# Mutations in a minibinder against an MmcQ/YjbR family protein

A tryptophan in a loop marks this site on the MmcQ/YjbR family DNA-binding protein from Eubacteriales. Other aromatic residues and several basic side chains accompany it. All structures and binding outcomes below came from computational prediction, not from experiment.

Target sequence: MRYAWIDDFLMKKAGVTKLPPQWNWIRYAVGEKMFAAVCLGENNQPYYITMKLEPTEGSFLRQQYDDIIPGYYMNKQHWNSINPNGEVEDDLLKDLLDKSYNLVLGGFSKRKQKEILESGDQ

Starting binder, 89 residues: SEEEKLVREIYEALKIDKAAIAKMSIKELEDVIERAIKLAPKLKRIIAKKSPKSKKFLKKLKKRLEKLLARLFDAFEKKQDEEDEEEDQ

Predicted structure:
């Protein structure tokens, strides 16, 4: 699977866990709040990589890349879906996944962020 | 037929209204999303096999299913946010 590295990349981040397997999605959360998913289709092949981004950054990226669309099924203001068979390079995808993690983590109170980062030590 | 069965399943899912969604727990939303999201790739496959002229109804049905899923996902995210805020006492 081309995107096998995503699991290791995301699970190394402090406080990241997987939500229970549902929807045929591999769902990644911080503080129990989903920030990204590998959306699997038939034959368990990825059909989208979906993540939460700042609305202005998401809008800019969608203008630059045809392979990035407003979140499929999701709140289109914040969520973005990336065609995994397109031309978005792995380095850009890593950057976006990192930004997604920090966006959702940063949405918690400072106290909660500290608790997540301290309890999420791997 | 496969198409007729799928259309019936989608109509059953579409009976879920905004008031029902608002009352659902996170777990209930996860389960309803599970049932509804499985219908989308089946519908996409059927639409892809039809001529442009013969797929108009199915495309409209696809949009309705997508709107339902968007509402379900919005509710799911809101419930998670509300529970996280309560923990931040």
């Amino acid at each position: 699977m081309r995107y096998a590295w995503i699991d290791d990349f995301l699970m190394k981040k402090a406080g990241v866990t997987k939500l229970p397997p549902q929807w045929n999605w591999i769902r990644y959360a911080v503080g129990e709040k989903m920030f990204a998913a590998v959306c699997l289709g038939e034959n368990n092949q990825p059909y989208y990589i979906t993540m939460k981004l700042e609305p202005t950054e998401g809008s800019f990226l969608r203008q630059q890349y045809d392979d990035i669309i407003p979140g499929y099924y999701m709140n289109k203001q914040h969520w973005n879906s990336i065609n995994p068979n397109g031309e978005v390079e792995d380095d850009l995808l890593k950057d976006l996944l990192d930004k997604s993690y920090n966006l959702v983590l940063g949405g918690f109170s400072k106290r909660k962020q500290k608790e997540i980062l301290e309890s999420g030590d791997q | 037929s496969e198409e007729e069965k799928l259309v019936r399943e989608i109509y059953e899912a579409l009976k879920i209204d905004k008031a029902a969604i608002a009352k659902m727990s996170i777990k209930e939303l996860e389960d309803v999303i599970e049932r509804a999201i499985k219908l989308a790739p089946k519908l996409k496959r059927i639409i892809a096999k039809k001529s442009p002229k013969s797929k108009k109804f199915l495309k409209k049905l696809k949009k309705r299913l997508e709107k339902l899923l968007a509402r379900l996902f919005d509710a799911f995210e809101k419930k998670q946010d509300e529970e996280d805020e309560e923990e931040d006492q």

The binder met the target through helices 3 and 4. Each trial mutated the incumbent, the best design up to that point, and was compared with it.

## Trial 1: F to A at position 73

Changing F to A at position 73 gave a design that ranked worse. In helix 4, the phenylalanine had rested against the target's W23, W25, Y73 and M74. The variant could not be placed reliably, plausibly because a methyl group left that hydrophobic patch uncovered.

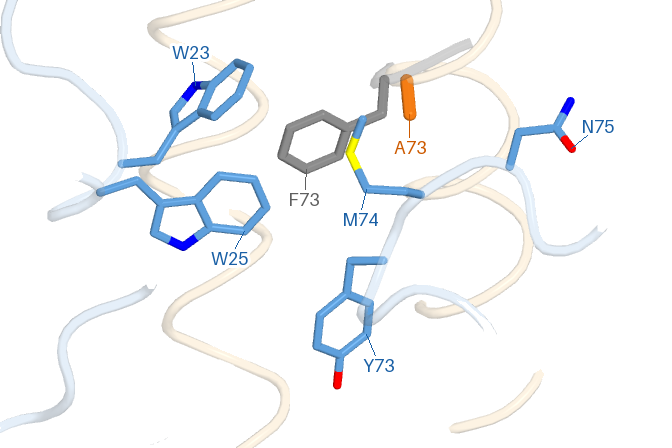
F to A at binder position 73 beside target W23, W25, Y73, M74 and N75, with the old side chain gray, the new one orange and the target's residues blue. Dashes in these pictures mark polar contacts in a single prediction; the text goes by what most predictions agree on, which may be fewer bonds.

## Trial 2: I to A at position 37, Q to Y at position 80

Together, I to A at position 37 and Q to Y at position 80 were predicted to destabilize the complex. The isoleucine in helix 3 had touched target W23, W25 and Y73, while the glutamine in helix 4 had hydrogen-bonded to the backbone of target E32. The pose became uncertain, and either loss could have been responsible.

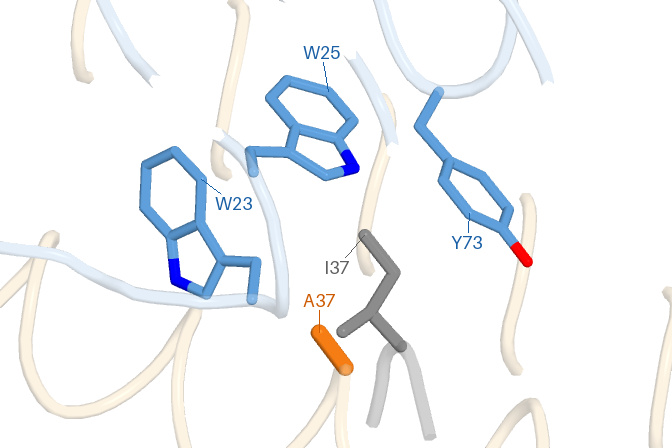
I to A at position 37, with target W23, W25 and Y73.

## Trial 3: F to M at position 73, D to E at position 81

With F to M at position 73 and D to E at position 81, the binder was predicted to bind worse. Methionine replaced the ring on the aromatic patch with a flexible chain, and glutamate lengthened the helix 4 acid that had paired with target K33. No dependable pose emerged to show which mattered.

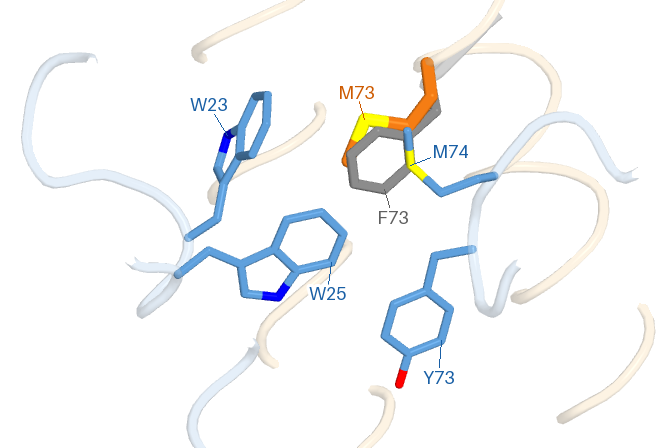
F to M at position 73, with target W23, W25, Y73 and M74.

## Trial 4: E to D at position 34

The mutation E to D at position 34 ranked better and became the incumbent. In helix 3, aspartate kept the glutamate's contact with target W23 and the hydrogen bond to its backbone. Farther away, binder D88 gained a hydrogen bond to target S109. The shorter acid may have settled the binder slightly differently.

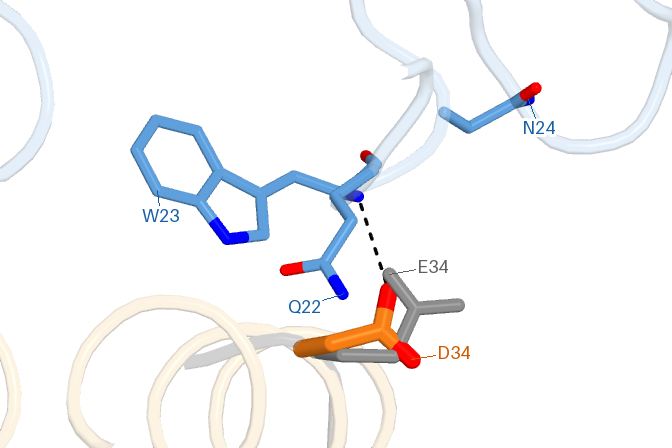
E to D at position 34, with target Q22, W23 and N24.

## Trial 5: I to V at position 33, R to K at position 45

Combining I to V at position 33 with R to K at position 45 ranked worse. These helix 3 residues had supplied a contact with target W23 and a salt bridge to target E42, respectively. Valine offers less surface and lysine fewer hydrogen-bond donors, but the unresolved pose left the cause open.

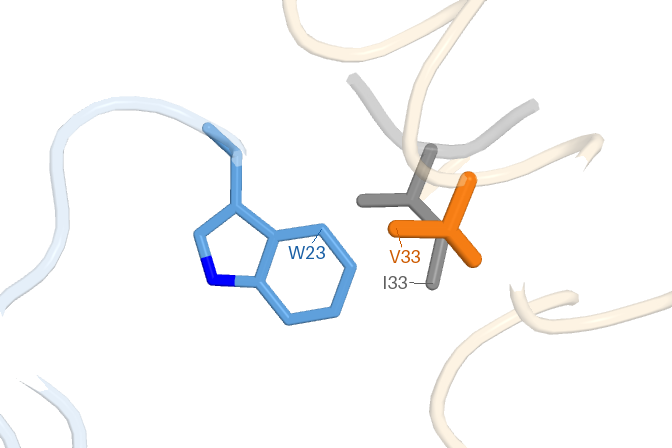
I to V at position 33, with target W23.

## Trial 6: K to E at position 5, D to E at position 34

K to E at position 5 and D to E at position 34 left the ranking about level, so the incumbent stayed. Position 5, in helix 1, lay outside the interface. The restored glutamate engaged target W23 as aspartate had, although binder D88 lost its bond to target S109. Any preference between the two acids therefore looked modest or dependent on context.

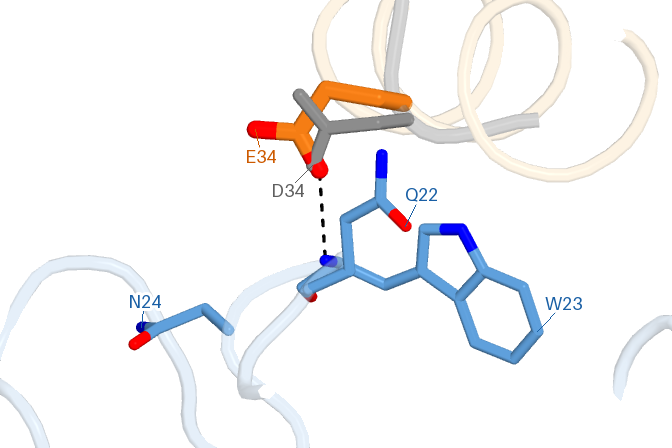
D to E at position 34, with target Q22, W23 and N24.

## Trial 7: D to S at position 31, D to S at position 74

Replacing D with S at both positions 31 and 74 was predicted to weaken binding. Binder D31, in helix 3, had hydrogen-bonded to target Q22, whereas D74, in helix 4, had only grazed target N75. The variant's placement was unclear. Losing the Q22 bond seemed the likelier cause, though it was not tested alone.

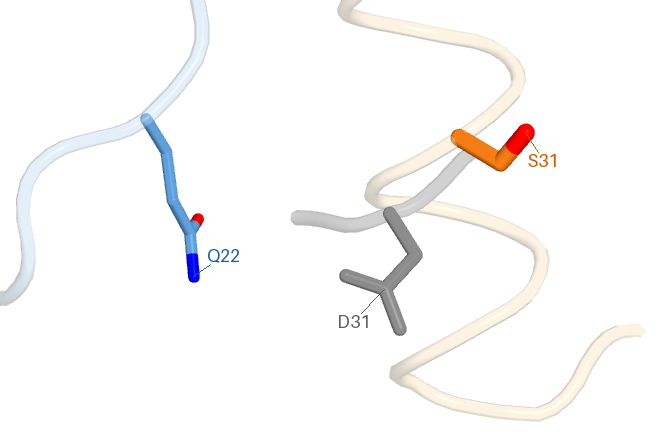
D to S at position 31, with target Q22.

## Trial 8: I to V at position 33, Q to E at position 80

The pair I to V at position 33 and Q to E at position 80 ranked far worse. Valine again trimmed a side chain beside target W23. Glutamate removed the amide that had bonded to the backbone of target E32 and may have put like charges close together. Without a trustworthy pose, these remained inferences.

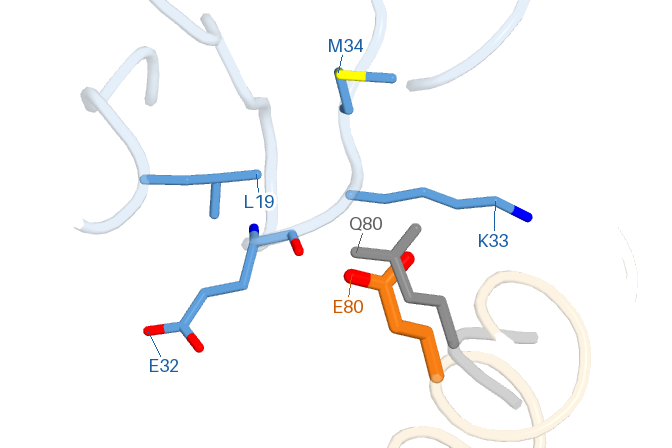
Q to E at position 80, with target L19, E32, K33 and M34.

## Trial 9: L to N at position 69, F to L at position 76

A design carrying L to N at position 69 and F to L at position 76 was predicted to bind worse. On helix 4, the leucine had leaned on target Y73 and the phenylalanine on target W23. Both mutations reduced the nonpolar surface available to those rings, which may explain why no clear pose formed.

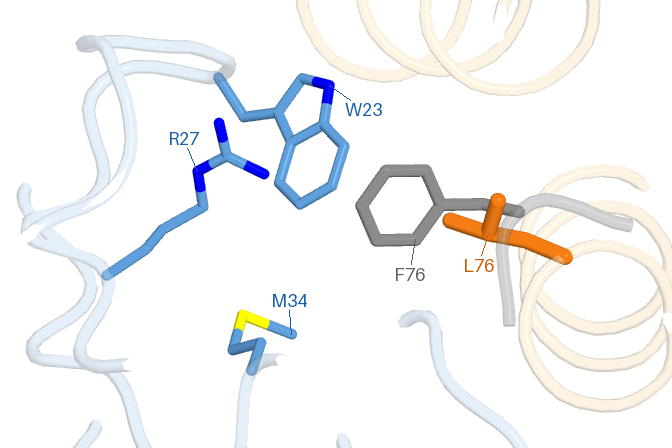
F to L at position 76, with target W23, R27 and M34.

## Trial 10: L to N at position 69, E to P at position 77

L to N at position 69, now with E to P at position 77, was predicted to destabilize the complex greatly. Besides the leucine against target Y73, this removed a glutamate that had formed a salt bridge with target K52 and a hydrogen bond with target W79. Proline could also have distorted helix 4. The binder's placement was unreliable.

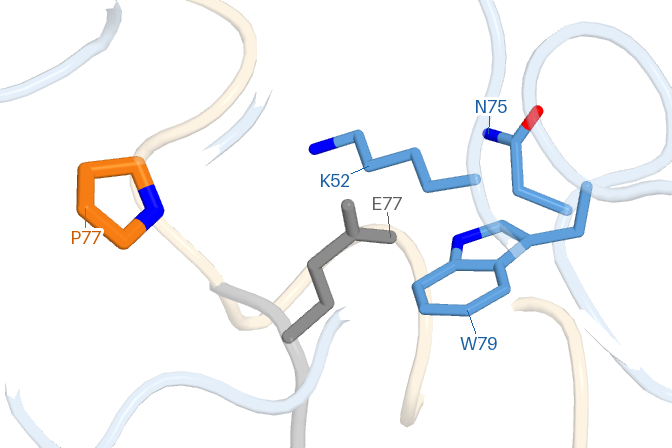
E to P at position 77, with the variant laid onto the earlier design's pose beside target K52, N75 and W79.

## Trial 11: D to Y at position 74

On its own, D to Y at position 74 ranked about the same and was not kept. The aspartate's glancing contact with target N75 disappeared, and the tyrosine found no lasting partner, while binder D84 regained its starting salt bridge to target K33. Position 74 appeared peripheral enough to accept very different chemistry.

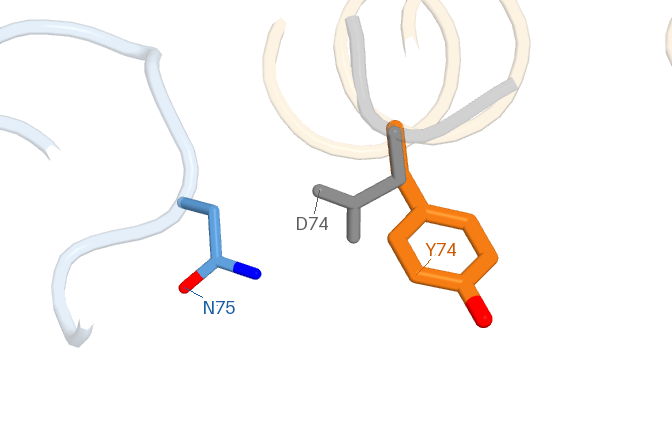
D to Y at position 74, with target N75.

## Trial 12: R to V at position 35, F to H at position 73

R to V at position 35 with F to H at position 73 ranked better, and both entered the incumbent. Position 35, in helix 3, made no persistent target contact before or after. Histidine retained target W23 and M74 but gave up W25 and Y73. Binder E30, K38 and R45 newly nestled against target Q22, W23 and E42, respectively. Unlike alanine or methionine, histidine preserved a flat ring, which may have suited the patch, but neither mutation could be credited alone.

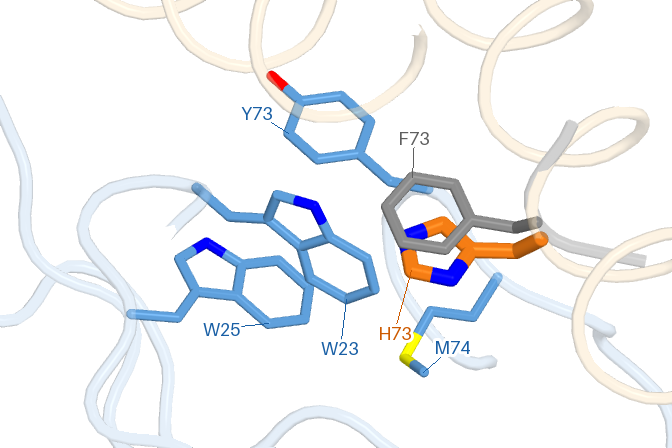
F to H at position 73, with target W23, W25, Y73 and M74.

## Trial 13: E to P at position 66, L to F at position 69

Introducing E to P at position 66 and L to F at position 69 made the design rank far worse. The glutamate had hydrogen-bonded to target Y72 and lain along both Y72 and Y73, and the leucine had also touched Y73. No convincing pose remained. Proline may have disrupted helix 4, or phenylalanine may have crowded the tyrosine.

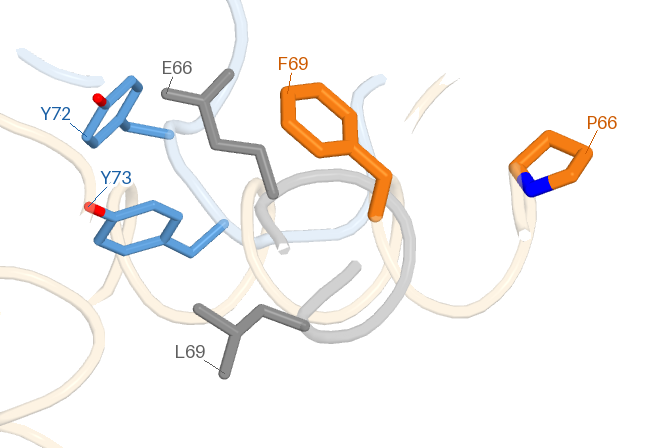
E to P at position 66 and L to F at position 69, with the variant laid onto the earlier design's pose beside target Y72 and Y73.

## Trial 14: I to A at position 33, I to W at position 37

Predicted binding was far worse with I to A at position 33 and I to W at position 37. The new tryptophan still reached target W23, W25 and Y73, but alanine scarcely met W23. Binder E30 lost its contacts with target Q22 and W23, including the hydrogen bond from its own backbone. Shrinking one side chain while enlarging the other may have tilted helix 3 away from the loop.

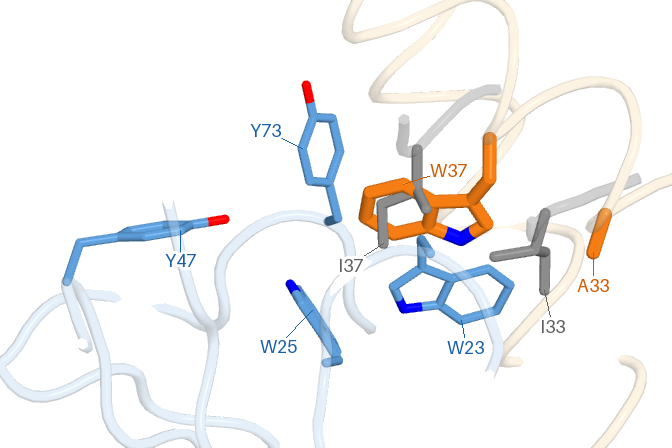
I to W at position 37 and I to A at position 33, with target W23, W25, Y47 and Y73.

## Trial 15: P to M at position 41, I to E at position 46

The mutations P to M at position 41 and I to E at position 46, both in helix 3, were predicted to stabilize the complex and were carried forward. Proline had merely brushed target G41 and E42, whereas methionine reached the rings of Y47 and Y73. Position 46 stayed out of the interface. Binder H73 gained a hydrogen bond to the backbone of target N75, while binder K38 released W23 and Q80 released E32. The added hydrophobic contact was a plausible cause, though methionine was not tested separately.

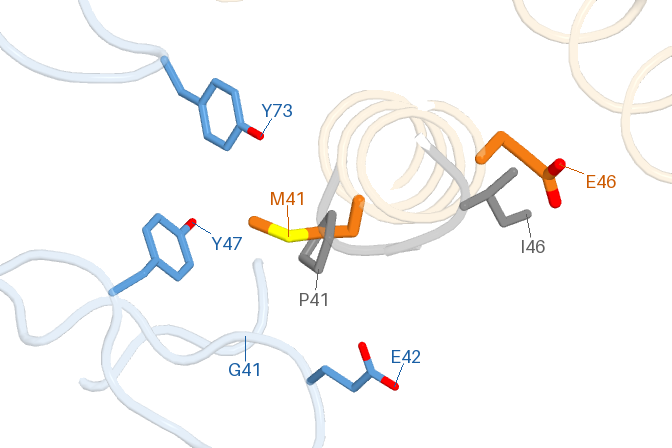
P to M at position 41 and I to E at position 46, with target G41, E42, Y47 and Y73.

## Trial 16: D to Y at position 34, R to N at position 45

D to Y at position 34 together with R to N at position 45 ranked far worse. A bulky ring replaced the acid bonded to the backbone of target W23, and a short amide replaced the arginine lying against target E42. Either could have dislodged helix 3, and the pose was too uncertain to tell.

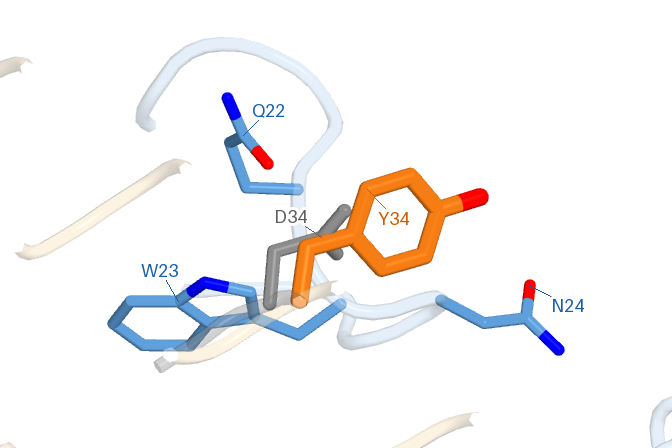
D to Y at position 34, with target Q22, W23 and N24.

## Trial 17: A to G at position 75

With only A to G at position 75, the binder was predicted to bind far worse. Neither residue held a contact with the target, yet their neighbors shifted. Binder H73 traded target N75 and W79 for W25, binder F76 left target W23, and binder Q80 recovered its bond to target E32. Glycine favors helices less than alanine does, so it probably loosened helix 4.

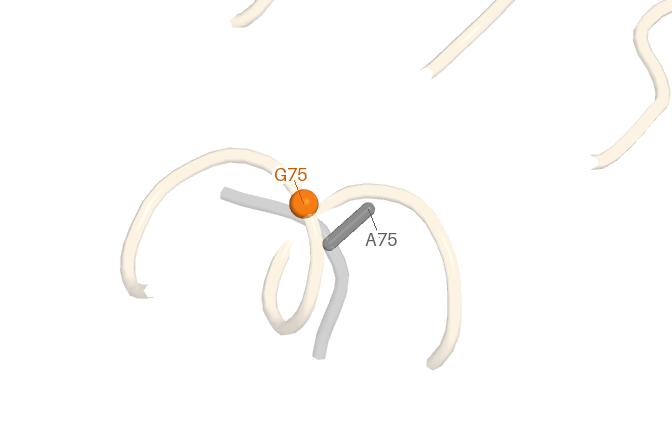
A to G at position 75, with no target residue close enough to be drawn.

## The resulting design

The best design came from trial 15. It ranked far better than the start and had a confidently predicted interface. It carried E to D at position 34, R to V at position 35, P to M at position 41, I to E at position 46 and F to H at position 73.

Final sequence: SEEEKLVREIYEALKIDKAAIAKMSIKELEDVIDVAIKLAMKLKREIAKKSPKSKKFLKKLKKRLEKLLARLHDAFEKKQDEEDEEEDQ

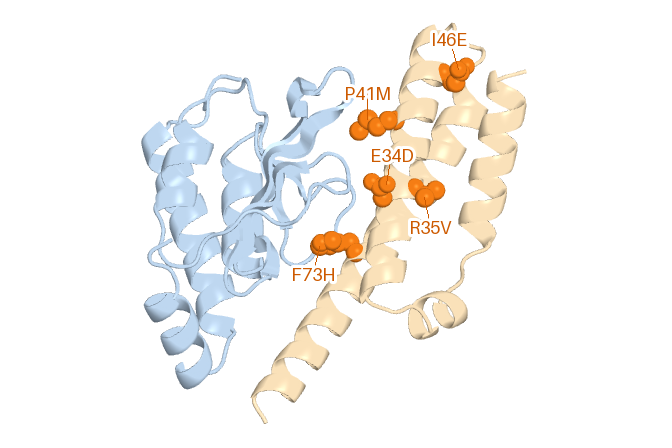
The whole final complex, with the target pale blue, the binder pale orange and the side chains that differ from the start as orange spheres.

## What this target wants from a binder

The predictions favored close coverage of target W23 and Y73. In the best design, this came from isoleucines at binder positions 33 and 37, methionine at 41, leucine at 69, histidine at 73 and phenylalanine at 76. A ring at 73 and an acid at 34, bonded to the W23 backbone, were the preferred choices.

Around that core, the favored design placed acids against the target's bases: binder E30 with R27, E77 with K52, D81 and D84 with K33, and D88 with R111. Binder D31 and E66 hydrogen-bonded to target Q22 and Y72, and binder R45 lay against target E42.

The predictions disfavored designs with smaller side chains around W23, bulky rings at 34, 37 or 69, or proline at 66 or 77, although most of that evidence came from paired mutations. Single mutations showed that position 74 tolerated tyrosine, and that alanine at 73 and glycine at 75 were best avoided.